Nanobody design against a formylmethanofuran dehydrogenase subunit E domain

The target was a formylmethanofuran dehydrogenase subunit E domain-containing protein from Sutterellaceae, possibly a single domain of it.

Target sequence: MTNAEEIRVTENGGKTITVITLNDCETYHGLKRCGGLALCFRMMKYALDRLVPEGEVAQRKLITLKTAFPGPGITDSAELIGRCVTRNRFMALPSEDICAPECIFGKLYFEIGYGNKVMKLTAVDGIVSPDFLAAGRKFYTGTANEKETETWIDFKGRLYDAVLSSNIENLFKIEY

Starting nanobody, numbered sequentially along the chain: EVQLVESGGGLVQAGGSLRLSCVASGIKSEMIVMAWYRQPPGNERDWVATIISRYILYADSVKGRFTVSRDNAKNTLYLQMNSLEPEDTATYYCWDPVLRIWGQGTLVTVSS

Modelled complex:
Amino acid sequence: MTNAEEIRVTENGGKTITVITLNDCETYHGLKRCGGLALCFRMMKYALDRLVPEGEVAQRKLITLKTAFPGPGITDSAELIGRCVTRNRFMALPSEDICAPECIFGKLYFEIGYGNKVMKLTAVDGIVSPDFLAAGRKFYTGTANEKETETWIDFKGRLYDAVLSSNIENLFKIEY
Amino acid sequence: EVQLVESGGGLVQAGGSLRLSCVASGIKSEMIVMAWYRQPPGNERDWVATIISRYILYADSVKGRFTVSRDNAKNTLYLQMNSLEPEDTATYYCWDPVLRIWGQGTLVTVSS
């Protein structure tokens, strides 16, 4: 996958089409090369390609996201693509009962909806390493020194690159 | 070494208001992601709200009645609860998903 991939949405029955790229999500978020941005964009693209009827542009108001992993990159990407947060189509799920791999902001489990259709995506085991988690925890608790912060930035970038280079079906168990 | 301590619970009549606080000790970073949960007597913990970066998400049962805010300078997360109902009776917990730690809880009892 390249940064040239697009998600096309409409709010007025196709009269106006908004085109969204991963770069747009990065600009909205204010940071480049964040794994959560890439993950959300790619999951959304994958899901909408399969849930939106052939020949139609995704109706923005029908896009929903429920997740046990409401990280900053996830929420900003979902907001830009579907206005999911500001239009009340985003839900943070309680993570305690979710069977999915742990990561920094919860469990890597996602439900992408389009109207009454839902695709469930559960990350495969090992999608992030214990070293990734340790580095992220140091960063987000404010205990990372300068070198450890550089390590975390490197881990985020590597996850970003891995997400862009992988088939979504290799990263997630898909149910719909 | 990092601990979350909730306070502000108590007994209140239906229709009343309370403000809960969750103070994080030993943290100097911003509270980028934090959550409120509640456990009604004899029941499982239920998600109430999550604050993440610039966004706040609420469970349907509390939308329009509860408001989350934070003060990063004080390492404090707040839950303002208005229009309280007897069904809001629960022990309220704050949750740090990064550290995977719970606070000790603060009891809210709403009488009819």
């Amino acid at each position: 996958m390249t940064n040239a991939e697009e998600i096309r949405v409409t709010e007025n029955g196709g009269k106006t089409i908004t085109v969204i790229t991963l770069n747009d999500c990065e600009t909205y978020h204010g940071l480049k090369r964040c794994g959560g941005l890439a993950l959300c964009f790619r999951m959304m693209k994958y899901a909408l390609d399969r849930l939106v009827p052939e020949g139609e542009v995704a109706q923005r108001k029908l896009i929903t996201l429920k997740t046990a992993f409401p990280g900053p990159g996830i929420t900003d990407s979902a907001e830009l693509i579907g206005r999911c947060v500001t239009r009340n189509r985003f839900m943070a799920l309680p993570s305690e009962d979710i069977c999915a791999p742990e990561c920094i902001f919860g469990k890597l489990y996602f439900e992408i909806g389009y109207g009454n259709k839902v695709m469930k995506l559960t990350a495969v085991d090992g999608i992030v390493s214990p070293d990734f988690l340790a580095a992220g925890r140091k960063f987000y608790t404010g205990t990372a020194n300068e070198k450890e912060t550089e390590t975390w930035i490197d881990f985020k970038g590597r996850l970003y690159d891995a997400v862009l280079s992988s088939n979504i079906e290799n990263l997630f168990k898909i149910e719909y | 070494e990092v601990q979350l301590v909730e306070s502000g619970g108590g007994l209140v009549q239906a229709g009343g208001s309370l403000r809960l606080s969750c103070v994080a000790s030993g943290i100097k970073s911003e509270m980028i992601v934090m959550a409120w949960y509640r456990q009604p007597p004899g029941n499982e913990r239920d998600w109430v709200a999550t604050i993440i970066s610039r966004y706040i998400l609420y469970a349907d049962s509390v939308k329009g009645r509860f408001t989350v805010s934070r003060d990063n300078a004080k390492n404090t997360l707040y839950l303002q609860m208005n229009s309280l109902e007897p069904e809001d009776t629960a022990t309220y917990y704050c949750w740090d998903p990064v550290l995977r730690i719970w606070g000790q809880g603060t009891l809210v009892t709403v009488s009819s």

All structures and binding outcomes here are computed predictions, not experimental measurements.

The first candidate was I56P/L57I, in CDR2. I56 had no lasting contact with the target, while L57 lay against target F90. The predicted binding call was a large loss. The complex could not be modelled reliably, so neither change could be singled out, and the starting design remained the incumbent.

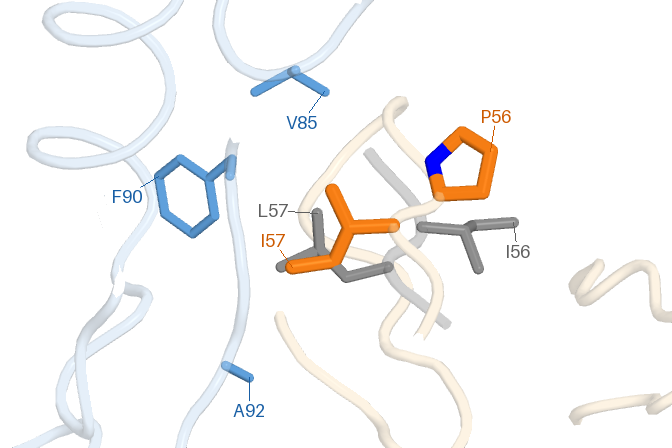
I56P/L57I near target V85, F90 and A92, with old side chains in gray, new ones in orange and target residues in blue. The close-ups each come from a single predicted structure, whose polar contacts are dashed; the description keeps to bonds found in a majority of the models.

S29T/R54W altered CDR1 and CDR2. S29 had hydrogen-bonded to the backbone of target Y140, and R54 had formed a salt bridge with target D76. The variant's modelled binding was far weaker than the incumbent's. No dependable pose emerged. Replacing an acid's partner with a bulky neutral ring may have hurt, but S29T could have contributed.

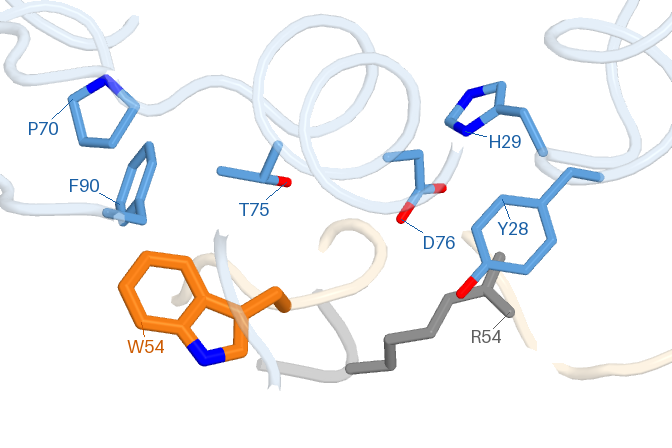
R54W with target Y28, H29, P70, T75, D76 and F90.

Next came I52N/Y55W in CDR2. I52 had rested on target P70, G71, P72 and T75. Y55 had hydrogen-bonded to target Y28 and D76 and lain along T75, D76, E79 and V85. The candidate was predicted to rank above the incumbent and replaced it. N52 stayed against target P72 and gained a hydrogen bond to T75. W55 gave up the bond to target Y28, kept the one to D76 and reached T86. An amide beside a hydroxyl and a broader ring that still donates a hydrogen bond both plausibly suited this partly polar patch.

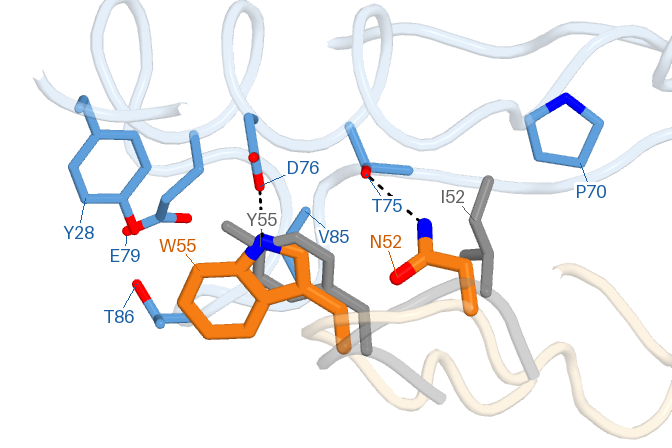
I52N/Y55W with target Y28, P70, T75, D76, E79, V85 and T86.

I32P/L57I followed. In the incumbent, CDR1 residue I32 touched target F105 and Y140, and L57 touched target V85 and F90. The computed call was a gain, and both changes were carried forward. The new residues had the same partners, so contacts did not explain the result. Proline may have stiffened CDR1, though its effect was not separated from that of L57I.

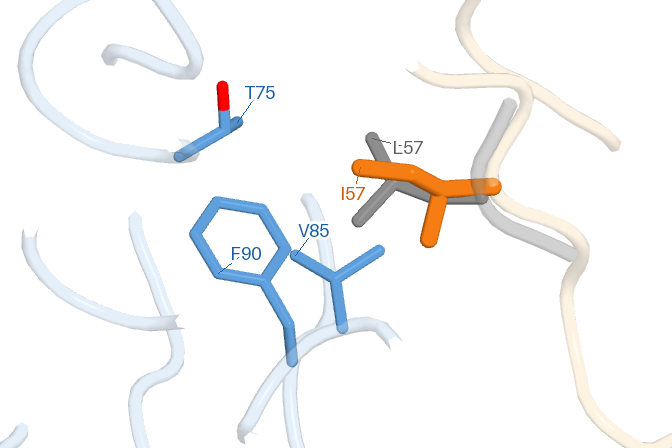
L57I with target T75, V85 and F90.

I57W/V98Y enlarged two hydrophobic residues. I57 had sat against target V85 and F90. V98, in CDR3, had contacted target F105, R137 and Y140, with a backbone hydrogen bond to R137. Predicted binding was much weaker than the incumbent's. The model found no convincing arrangement, perhaps because one or both rings lacked room.

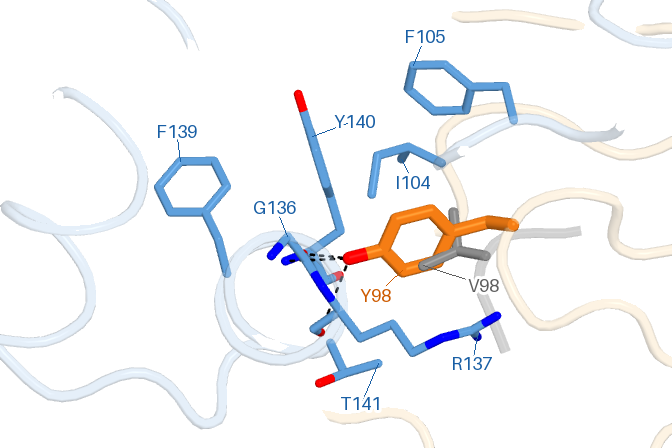
V98Y with target I104, F105, R137, Y140 and T141.

N52G/V98M changed the same valine along with N52, which had touched target P72 and hydrogen-bonded to T75. The binder was predicted to rank far below the incumbent. Its placement was again uncertain. Glycine removed the polar side chain and methionine added flexible length, and either might have been responsible.

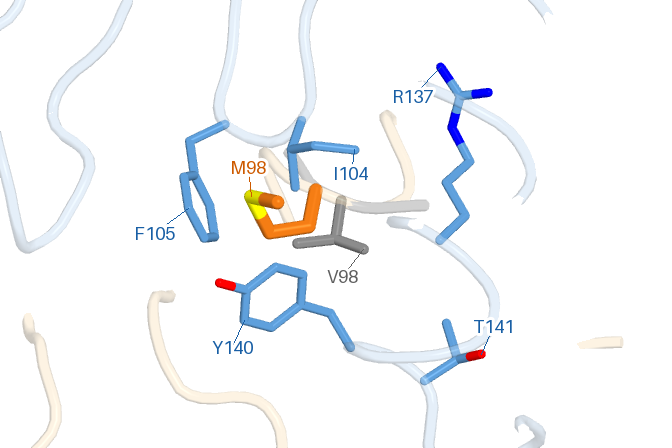
V98M laid onto the earlier design's pose, with target I104, F105, R137, Y140 and T141.

P97Y was a single change in CDR3, where the proline had touched target F105. The predicted call was a gain, making this the incumbent. Y97 kept target F105 and also reached P70, while binder N52 gained a hydrogen bond to the P70 backbone. Binder R54 shifted its packing from target Y28 to H29 and P72. The ring probably filled nonpolar space that proline could not span.

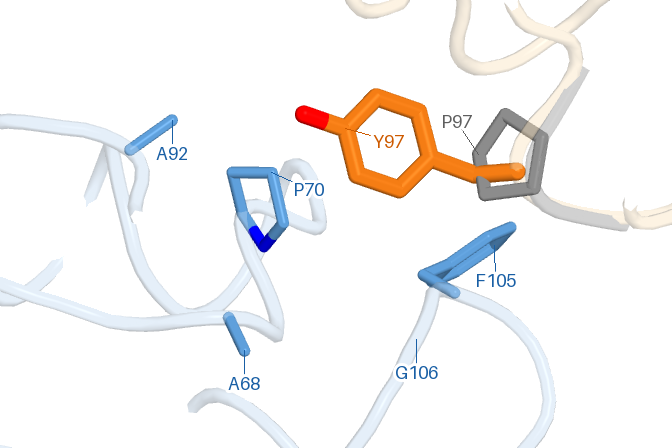
P97Y with target A68, P70, A92, F105 and G106.

In I57R/V98L, the replaced isoleucine had lain against target V85 and F90. The valine had touched target F105 and Y140 and bonded through its backbone to R137. Modelled binding was far weaker than the incumbent's. R57 hydrogen-bonded to the backbone of target V85 and reached N88 but left F90. L98 touched target I104 and Y140, losing F105 and the R137 bond. Giving up contact with those phenylalanines may have outweighed the new interactions.

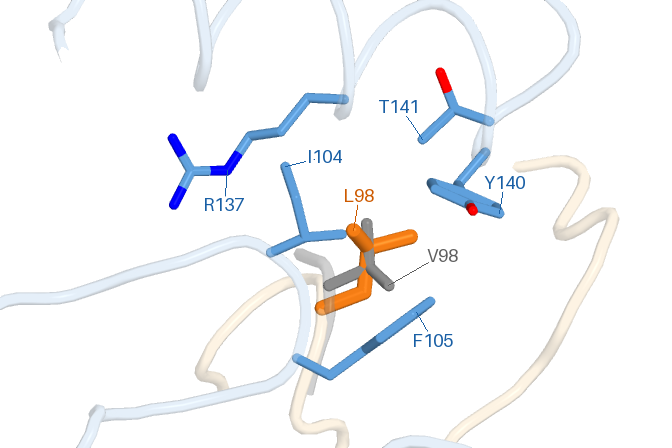
V98L with target I104, F105, R137, Y140 and T141.

T50Y changed a CDR2 residue that had rested on target P70. This binder was predicted to rank far below the incumbent. Y50 itself made more contacts, hydrogen-bonding to the backbone of target P70 and reaching F90 and A92. However, binder P32 lost target Y140, binder W55 lost target T75, and the salt bridge from binder R45 to target E96 disappeared. The large ring probably nudged the binder out of its better fit.

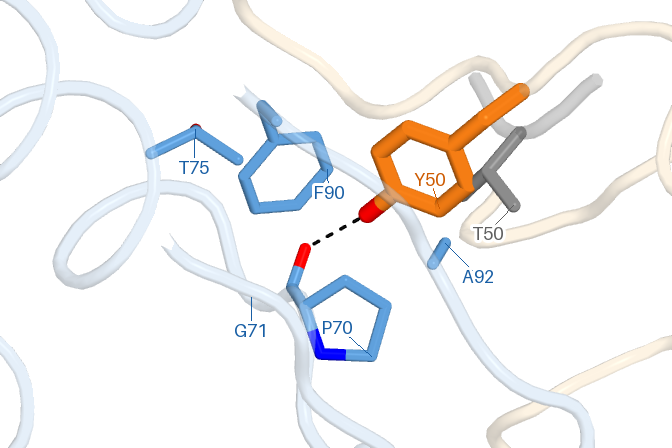
T50Y with target P70, G71, T75, F90 and A92.

R54N/R100F replaced two arginines. R54 had paired with target D76, bonded to the Y28 backbone and touched H29 and P72. R100, in CDR3, had paired with target E102 and bonded to the C103 backbone, close to the like-charged R137. The computed call was essentially no change, and the incumbent stayed. N54 hydrogen-bonded to target H29 and D76, while F100 lay against target S95, E102, G106 and K107. These contacts, with relief of the charge repulsion, may have offset the lost salt bridges.

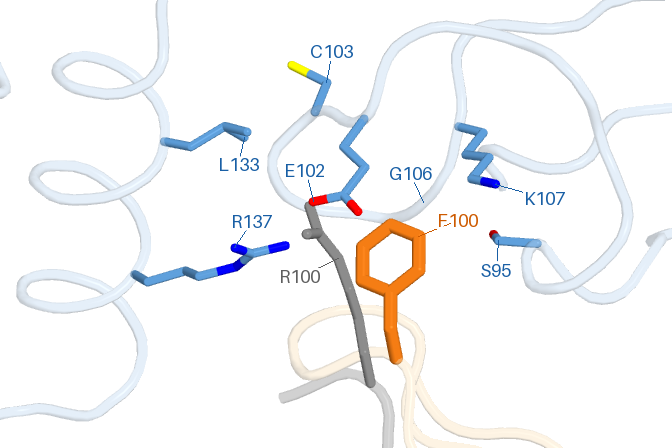
R100F with target S95, E102, C103, G106, K107 and R137.

S53T altered a CDR2 serine that had only grazed target P72. Predicted binding was about as strong as the incumbent's, and the change was not kept. T53 sat more fully against target P72, but binder R54 lost its packing with P72 and H29. The added methyl group apparently traded one contact for others.

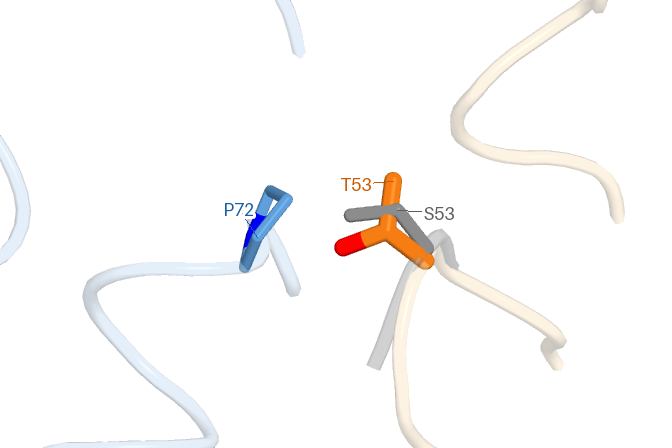
S53T with target P72.

For Y58F/L99Y, the original CDR2 tyrosine had brushed target N88, and the CDR3 leucine had touched target T141. The candidate was predicted to rank alongside the incumbent and was set aside. F58 had no persistent contact, and Y99 still met only target T141. Both positions seemed peripheral, although contacts gained near CDR1 may also have balanced those lost by binder N52 and R54.

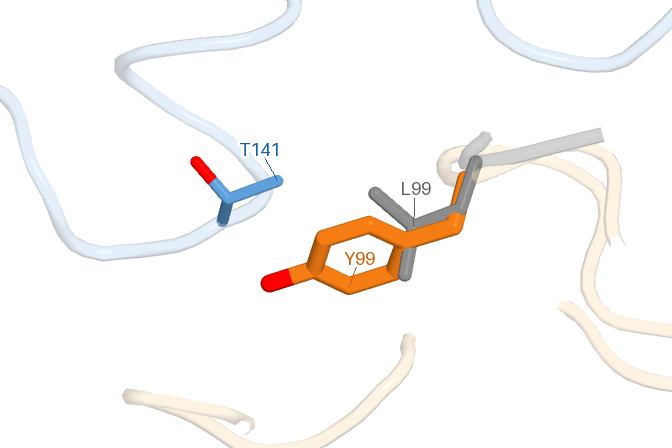
L99Y with target T141.

R54S/V98G shortened two side chains. R54 had held the salt bridge to target D76, and V98 had leaned on target F105 and Y140. The predicted call was a loss. S54 kept only a hydrogen bond to target D76, and G98 merely skimmed target I104, F105, G106 and R137. Reduced packing at both sites was a plausible cause, and the incumbent stayed.

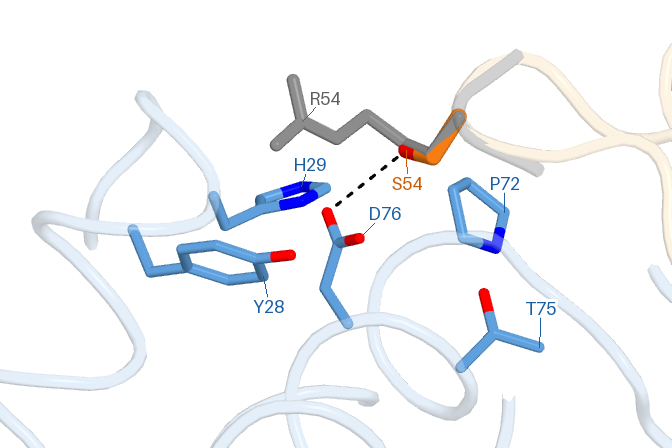
R54S with target Y28, H29, P72, T75 and D76.

I56P was then tried alone, at a residue that only brushed target V85. Modelled binding was stronger than the incumbent's, and the change was kept. P56 had the same faint contact, so any benefit may have come from restraining CDR2. Both changes of the first candidate were now in the incumbent, suggesting that their effect depended on the surrounding sequence.

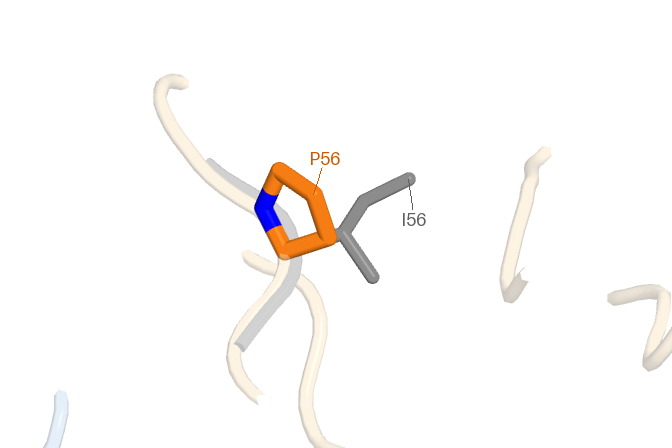
I56P, with no target residue close enough to be drawn.

P32A replaced the CDR1 proline that touched target F105 and Y140. The binder was predicted to rank alongside the incumbent, which was retained. A32 kept target Y140 but lost F105, suggesting that neither this contact nor the proline ring was essential here.

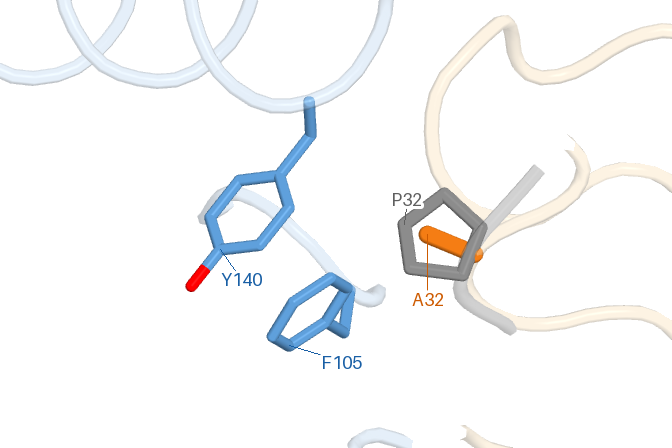
P32A with target F105 and Y140.

The best design carried I32P/I52N/Y55W/I56P/L57I/P97Y. It had a confidently modelled interface and was predicted to bind far better than the start.

Final sequence: EVQLVESGGGLVQAGGSLRLSCVASGIKSEMPVMAWYRQPPGNERDWVATINSRWPIYADSVKGRFTVSRDNAKNTLYLQMNSLEPEDTATYYCWDYVLRIWGQGTLVTVSS

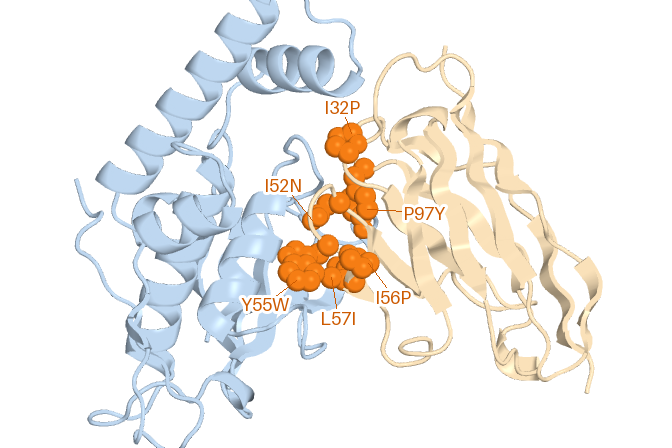
The final complex, with the target in pale blue, the binder in pale orange and side chains that differ from the start as orange spheres.

The predictions favored a binder that gripped this target through CDR2 and CDR3. In CDR2, that meant asparagine at 52 bonding to target T75 and the nearby backbone, tryptophan at 55 spanning target T75 to T86, and a medium-sized aliphatic residue at 57 against target V85 and F90. Position 54 suited a hydrogen-bond donor for target D76, such as arginine, although asparagine was tolerated together with R100F. Proline at 56 helped once the other changes were present.

In CDR3, the predictions favored tyrosine at 97 between target P70 and F105, and valine at 98 against target F105 and Y140. Every candidate that replaced this valine was predicted to bind less well, though each carried a second change. Binder positions 32, 53, 58, 99 and 100 appeared more forgiving. The clearest thing to avoid was tyrosine at 50, where extra contacts came with a large predicted loss. With less certainty, the predictions also disfavored glycine at 52, tryptophan at 54, and tryptophan or arginine at 57.